Client: The target is TraM, a protein from Gammaproteobacteria, with this sequence: MTKIIPTDKPGHSRRDVSAFGADTIRQSFTLDFVHYRDQMTQLGERYSEVGFEDYYKALVASNVLKAVKDQRMNLWVDVGPGVIRGSGTIGDKFAWEYQYPVTLKLDGQQSGSPPQRFIFTLRIQQTDVRVKNAGLEVTQVITTNAN

The starting design is a 67-residue minibinder: MTKRERAEKLIKKYENIKPKETVKKLNKKEAEDLFDVLLEIMNDEGKMTKRYKKLFWYTVKKLKELQ

A model of the two together, with the target as the first chain:
């Protein structure tokens, strides 16, 4: 019988949670015009359904997905150090809130756009490792412009 | 016929069977059309129904399997 860690108490170090958030942003905003659909389909392992909807709204609001799809550009991302903003239990699952400075950059066969800078606030919640291998998922994404 | 029109026809054609079974019947091009259109609908407040969400996520799974 596999040992089951309660989801309402923290079962991951702050370092691991911070890295999960940063890696999720990197995976989410590294898209090329050839593989973007495949890249986006892999994100189901990183997000809850609501979290993915938040991510997609952020992607659309930054206007980068249209550039990748229609203008054959590649999207790159730089993710700075995460800062914890809080933690606690939401419902029956423990969660952390992290903020990251994020820079999005488009590159392609045409001239690239200027970099866009944001602050990403992620809610990262514990999940059952039998449901998601990492035992974590992003359940909320809030973005604000950083200039 | 536009991508939007193709996807809408697929949704209507299979409206009386469950989303999981609908997606099983799609070829790769049809699944790609459905992914693209449902993703666009996701940002359209009020049009992303519970059925459309299920179709989207089964389509994601199918496209992962086809890759």
């Amino acid at each position: 019988m596999t040992k089951i860690i309660p989801t309402d108490k923290p079962g991951h170090s702050r370092r691991d949670v911070s890295a999960f958030g940063a890696d999720t942003i990197r995976q989410s905003f590294t898209l090329d015009f050839v593989h973007y659909r495949d890249q986006m389909t892999q994100l189901g392992e990183r997000y809850s359904e609501v979290g993915f909807e938040d991510y997609y709204k952020a992607l659309v609001a930054s206007n980068v997905l249209k550039a990748v799809k229609d203008q054959r550009m590649n999207l790159w991302v730089d993710v700075g150090p995460g800062v914890i903003r809080g933690s606690g239990t939401i419902g029956d699952k423990f969660a952390w809130e992290y903020q990251y400075p994020v820079t999005l950059k488009l590159d392609g066969q045409q001239s690239g756009s200027p970099p866009q800078r944001f602050i990403f606030t992620l809610r990262i919640q514990q999940t059952d490792v039998r449901v998601k291998n990492a035992g974590l998922e992003v359940t909320q994404v809030i973005t604000t412009n950083a200039n | 016929m536009t991508k939007r029109e193709r996807a809408e026809k697929l949704i209507k054609k299979y409206e009386n069977i469950k989303p999981k079974e609908t997606v099983k019947k799609l070829n790769k091009k049809e699944a790609e059309d459905l992914f693209d259109v449902l993703l666009e609908i996701m940002n359209d407040e009020g049009k992303m129904t519970k059925r459309y969400k299920k179709l989207f996520w089964y389509t994601v799974k199918k496209l992962k399997e086809l890759q």

Where does it sit?

Consultant: Its third and fourth helices lie against a largely helical face of TraM. Binder Leu39, Met42, Phe56 and Trp57 gather around target Phe52, with target Met40 and Tyr56 extending that nonpolar patch. Salt bridges reach target Arg37, Glu53 and Lys69. All structures here are models, and their effects on binding are computed, not measured.

Client: What does W57F do in the binder's fourth helix?

Consultant: It gives a predicted gain. Tryptophan lies against target Glu49 and Phe52; phenylalanine keeps both and adds Ser48. The binder also shifts, forming a salt bridge from its Asp44 to target Lys69 and giving up one from its Glu32 to target Arg37. The smaller ring may seat the helix more comfortably. This mutant becomes the parent sequence, the best design so far, on which further edits are made.

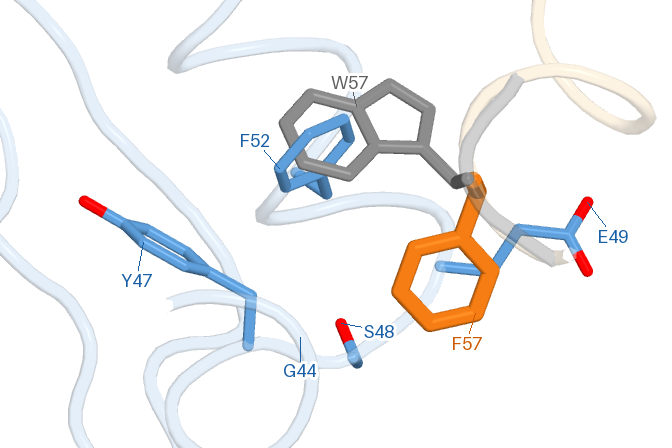
W57F near target Glu49 and Phe52, with the old binder overlaid on the new pose, the old side chain gray, the new one orange and target residues blue. Here and below, any dashes link polar atoms that lie close in one sampled model; only those that persist from model to model count as bonds in the text.

Client: And K64Y with Q67I, near the binder's C-terminus?

Consultant: Predicted binding is essentially unchanged. Both original residues hydrogen-bond to target Gln42. Tyrosine instead rests against target Thr41, Gln42 and Glu45, while isoleucine only grazes Thr41 and Gln42. New packing may offset the missing hydrogen bonds, though the edits cannot be judged separately. The parent sequence stays.

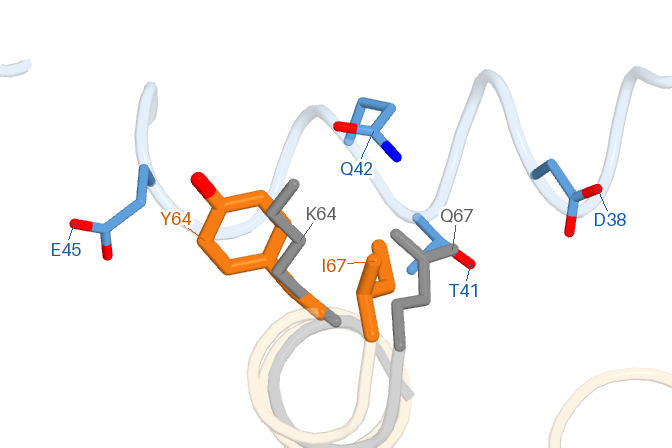
K64Y and Q67I beside target Thr41, Gln42 and Glu45.

Client: What about D44W, in the third helix?

Consultant: That brings a large predicted loss. Aspartate pairs with target Lys69, despite the like charge of target Asp70 nearby. Tryptophan lies against those residues and Lys66 but cannot form a salt bridge. A bulky ring is probably a poor partner for so charged a patch, and the edit is dropped.

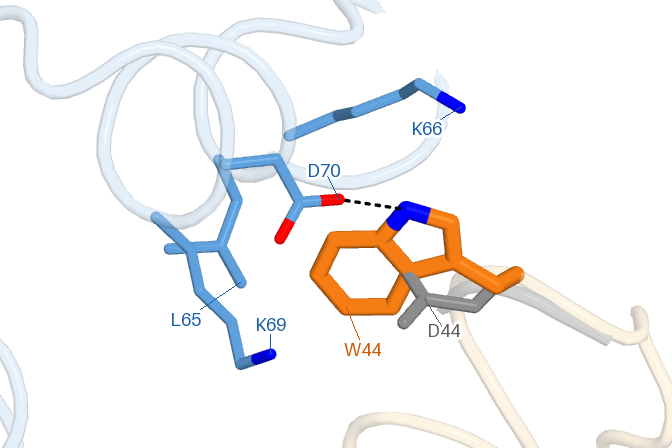
D44W beside target Lys66, Lys69 and Asp70.

Client: How does K61S fare?

Consultant: The predicted loss is large, so lysine stays. It only brushes target Gly44, and serine makes no lasting contact. The binder moves, picking up contacts with target Tyr36, Arg37 and Met40, while its Asp44 leaves target Lys69 and its Met48 leaves target Tyr56. That rearrangement may matter, since lysine's own light contact hardly explains the result.

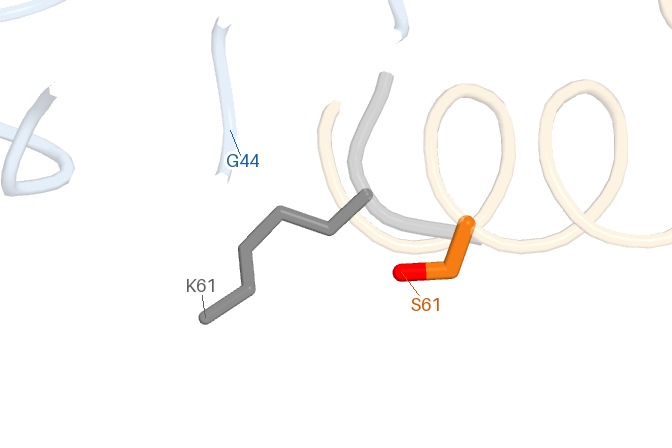
K61S near target Gly44.

Client: What happens with F35W in the third helix?

Consultant: A large predicted loss follows. Phenylalanine rests on target Arg37 and Met40, and tryptophan keeps both while adding Tyr36. The contacts alone don't account for the loss; perhaps the larger ring fits awkwardly.

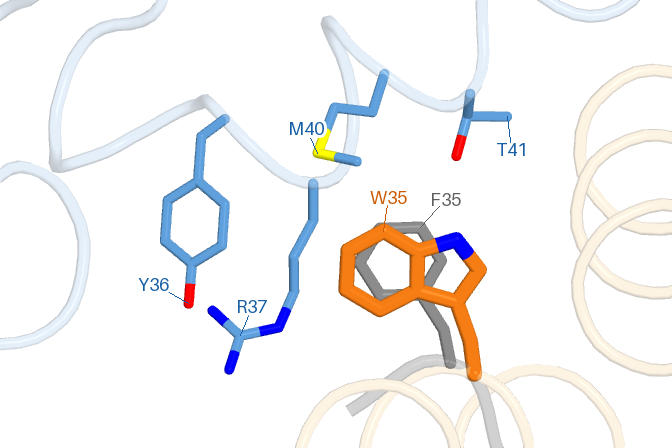
F35W against target Tyr36, Arg37 and Met40.

Client: And F35E, at the same position?

Consultant: This too is a large predicted loss, and the mutant has no reliable modelled placement. Glutamate might seem a partner for target Arg37, but it removes the ring covering Met40 and the arginine's hydrocarbon stem. Taken together, these mutants suggest a need for a nonpolar side chain of about phenylalanine's size. Binder Phe35 stays.

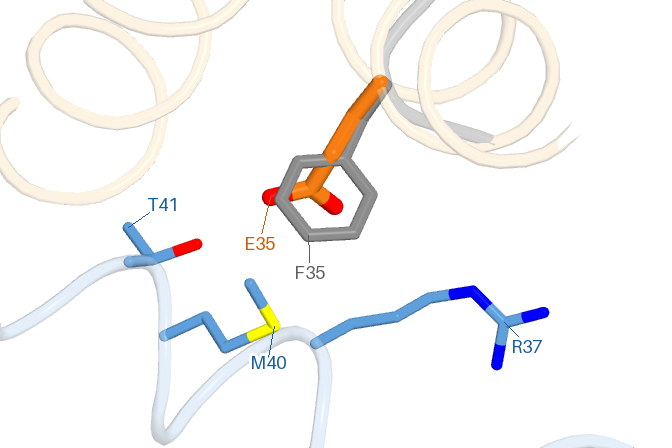
F35E near target Arg37 and Met40, with the mutant overlaid on the parent sequence's pose.

Client: What does V60L do in the fourth helix?

Consultant: It produces a predicted gain. Valine touches target Thr41, and the longer leucine also reaches Phe52, plausibly filling space beside that ring. The pose shifts too: binder Leu39 meets target Met40 and binder Glu32 pairs with target Arg37 again, while binder Asp44 and Met48 lose their partners. This is the new parent sequence.

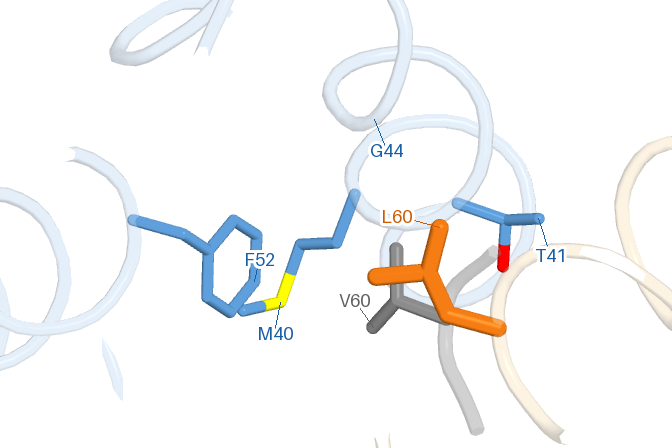
V60L among target Met40, Thr41 and Phe52.

Client: How about N43D, in the third helix?

Consultant: The result is a predicted loss. Asparagine lies against target Lys57, whereas aspartate lies against target Tyr56, and binder Glu40 gains a salt bridge to target Lys69. Aspartate forms no salt bridge of its own, so the cost may lie in placing an unpaired charge by an aromatic ring. Asparagine is retained.

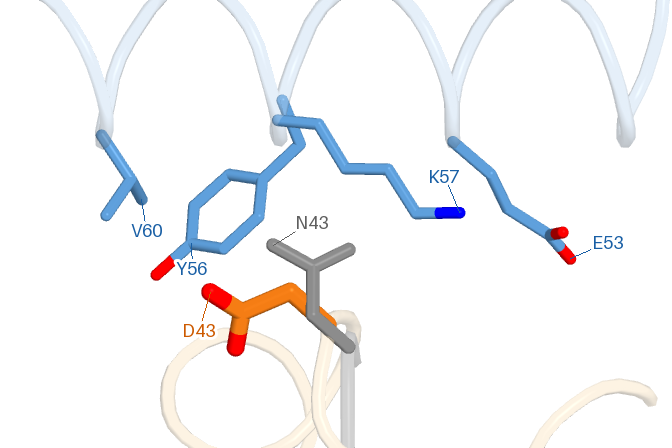
N43D near target Tyr56 and Lys57.

Client: What of M48H, in the loop between those helices, together with K53I in the fourth?

Consultant: Together they yield a predicted gain. Methionine has no stable contact in the parent sequence, while histidine rests on target Val60. Isoleucine gives up lysine's salt bridge to target Glu53 but lies against Phe52, Glu53 and Tyr56. As the binder shifts, its Asp44 regains target Lys69 and its Asn43 meets target Leu65, while its Glu32 loses the bridge to target Arg37. Better coverage of nonpolar surface is a plausible cause, but neither edit can be credited alone. Both enter the parent sequence.

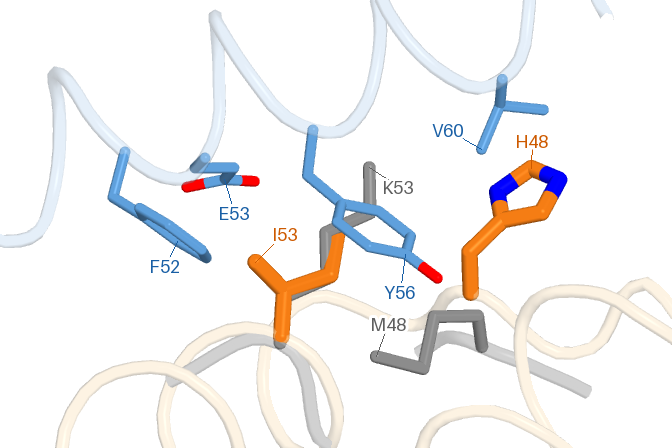
M48H and K53I near target Phe52, Tyr56 and Val60, with the old binder overlaid on the new pose.

Client: What comes of L60R?

Consultant: A large predicted loss. Leucine now nestles among target Met40, Thr41 and Phe52. Arginine keeps Phe52 and touches Gly44 but leaves the others, and binder Phe35, Phe57 and Lys61 also lose contacts. A long, charged side chain probably disrupts this mostly nonpolar spot, so leucine stays.

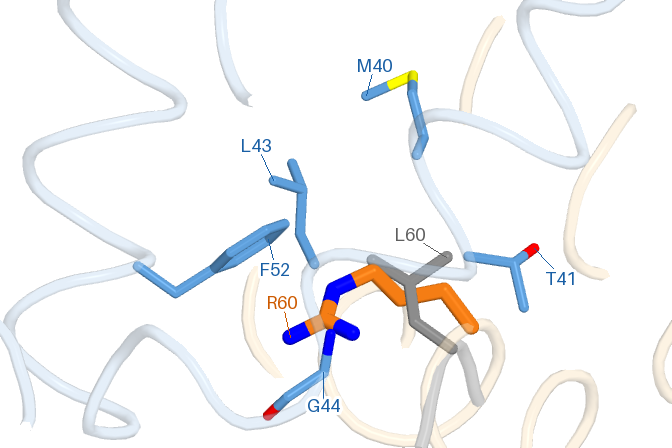
L60R among target Met40, Thr41, Gly44 and Phe52.

Client: And Y58H, in the same helix?

Consultant: Predicted binding holds about level. Histidine preserves tyrosine's hydrogen bond to target Glu49, though not its packing there. Binder Lys61 loses a salt bridge to target Glu45, and binder Gln67 a hydrogen bond to target Gln42. Either ring seems an adequate partner for Glu49, and the parent sequence keeps tyrosine.

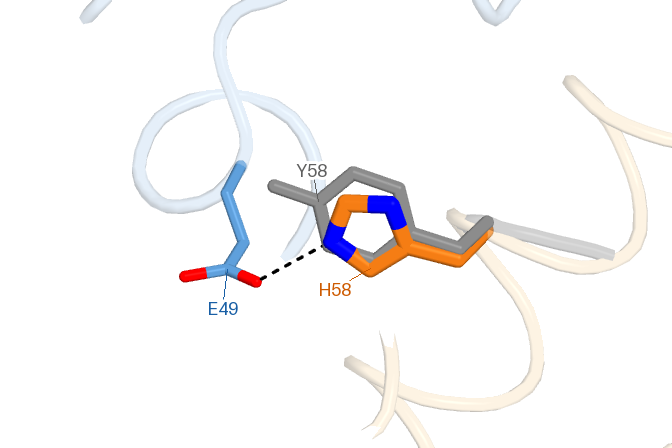
Y58H beside target Glu49.

Client: What about L63I?

Consultant: It makes no real difference to the prediction. Leucine skims target Thr41 and isoleucine sits more firmly on it, while binder Gln67 loses its hydrogen bond to target Gln42. These similar side chains appear interchangeable here, and the edit is not kept.

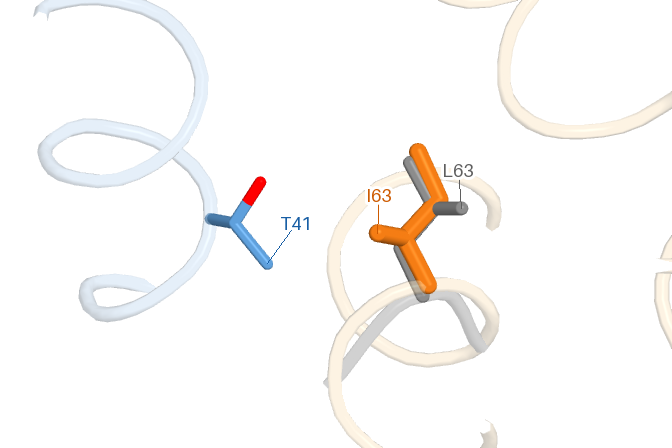
L63I beside target Thr41.

Client: How does K64F compare?

Consultant: There is neither a predicted gain nor a loss to speak of. Phenylalanine trades lysine's hydrogen bond with target Gln42 for packing across Gln42 and Glu45, suggesting that the bond is replaceable. The parent sequence stands.

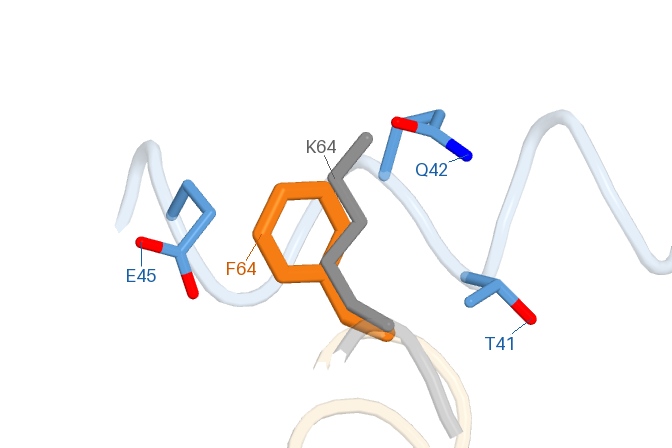
K64F beside target Gln42 and Glu45.

Client: And L60H?

Consultant: That mutant shows a large predicted loss, with no trustworthy pose from which to read contacts. It replaces leucine's fit against target Met40, Thr41 and Phe52 with a flat, polar ring. Alongside the valine and arginine results, this suggests the spot prefers an aliphatic side chain long enough to reach Phe52. Leucine remains.

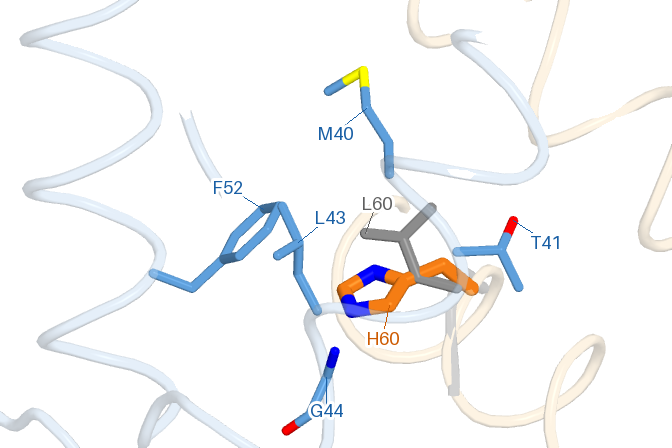
L60H near target Met40, Thr41 and Phe52.

Client: What does K64R do?

Consultant: The prediction barely moves. Like lysine, arginine hydrogen-bonds to target Gln42, and it rests against Glu45. With aromatic and basic residues faring alike, this position looks tolerant. Lysine is kept.

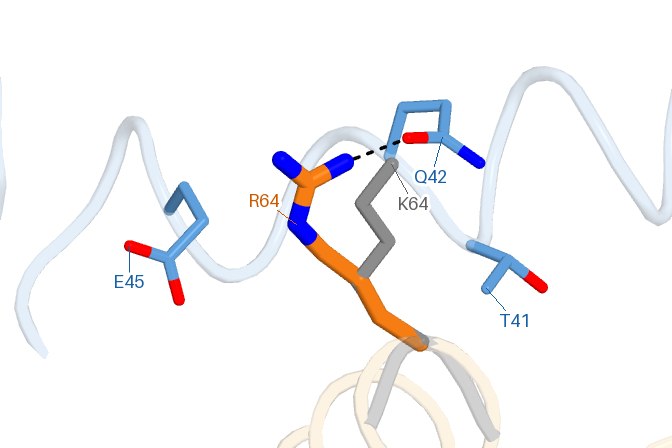
K64R beside target Gln42 and Glu45.

Client: And N43S combined with F57Y?

Consultant: The pair is about neutral for predicted binding. Asparagine rests on target Leu65, whereas serine only grazes Tyr56, Leu65 and Lys66. Tyrosine keeps phenylalanine's contacts from target Tyr47 to Phe52 and adds a hydrogen bond to the Tyr47 backbone, but loses Gly44. Binder Lys61 also parts from target Gly44 and Glu45. The effects may cancel, and neither edit is adopted.

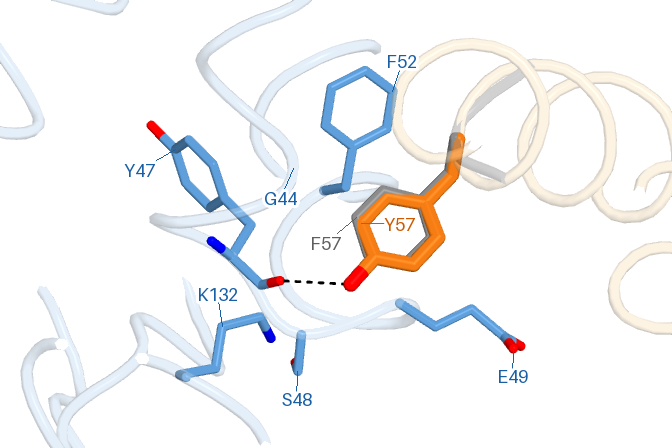
F57Y near target Tyr47, Ser48, Glu49 and Phe52.

Client: Which design is best overall?

Consultant: The one carrying W57F, V60L, M48H and K53I, which shows a large predicted gain over the start and has a confidently modelled interface. Its sequence is: MTKRERAEKLIKKYENIKPKETVKKLNKKEAEDLFDVLLEIMNDEGKHTKRYIKLFFYTLKKLKELQ

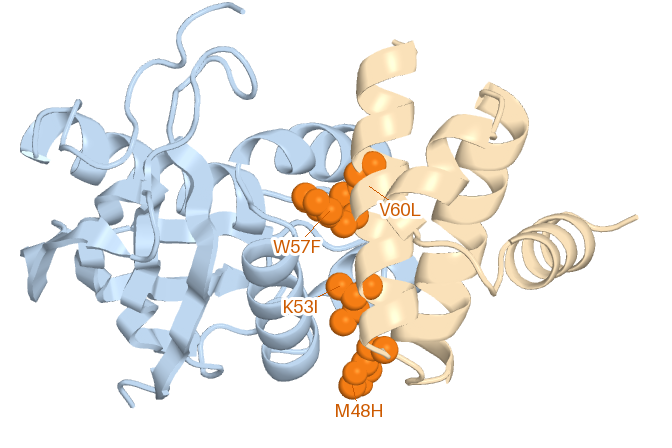
The whole final complex, with the target pale blue, the binder pale orange and side chains that differ from the start as orange spheres.

Client: So what does this target want from a binder?

Consultant: The predictions favor well-fitted nonpolar side chains over target Met40, Phe52 and Tyr56. On the binder, that means phenylalanine at 35, leucine at 60, and phenylalanine over tryptophan at 57. Binder Ile53 and His48 extend the coverage, though they are supported only as a pair. Binder Leu39, Met42 and Phe56 also cover the patch, but no mutant tests them.

Around that core, the predictions favor keeping binder Asp44 opposite target Lys69, binder Lys61 near target Glu45, and a neutral residue at binder position 43. Binder positions 58, 63 and 64 tolerate the substitutions tried, with no clear gain. The choices to avoid, by these predictions, are charged or polar residues at binder positions 35 and 60, tryptophan at 35 or 44, aspartate at 43 and serine at 61.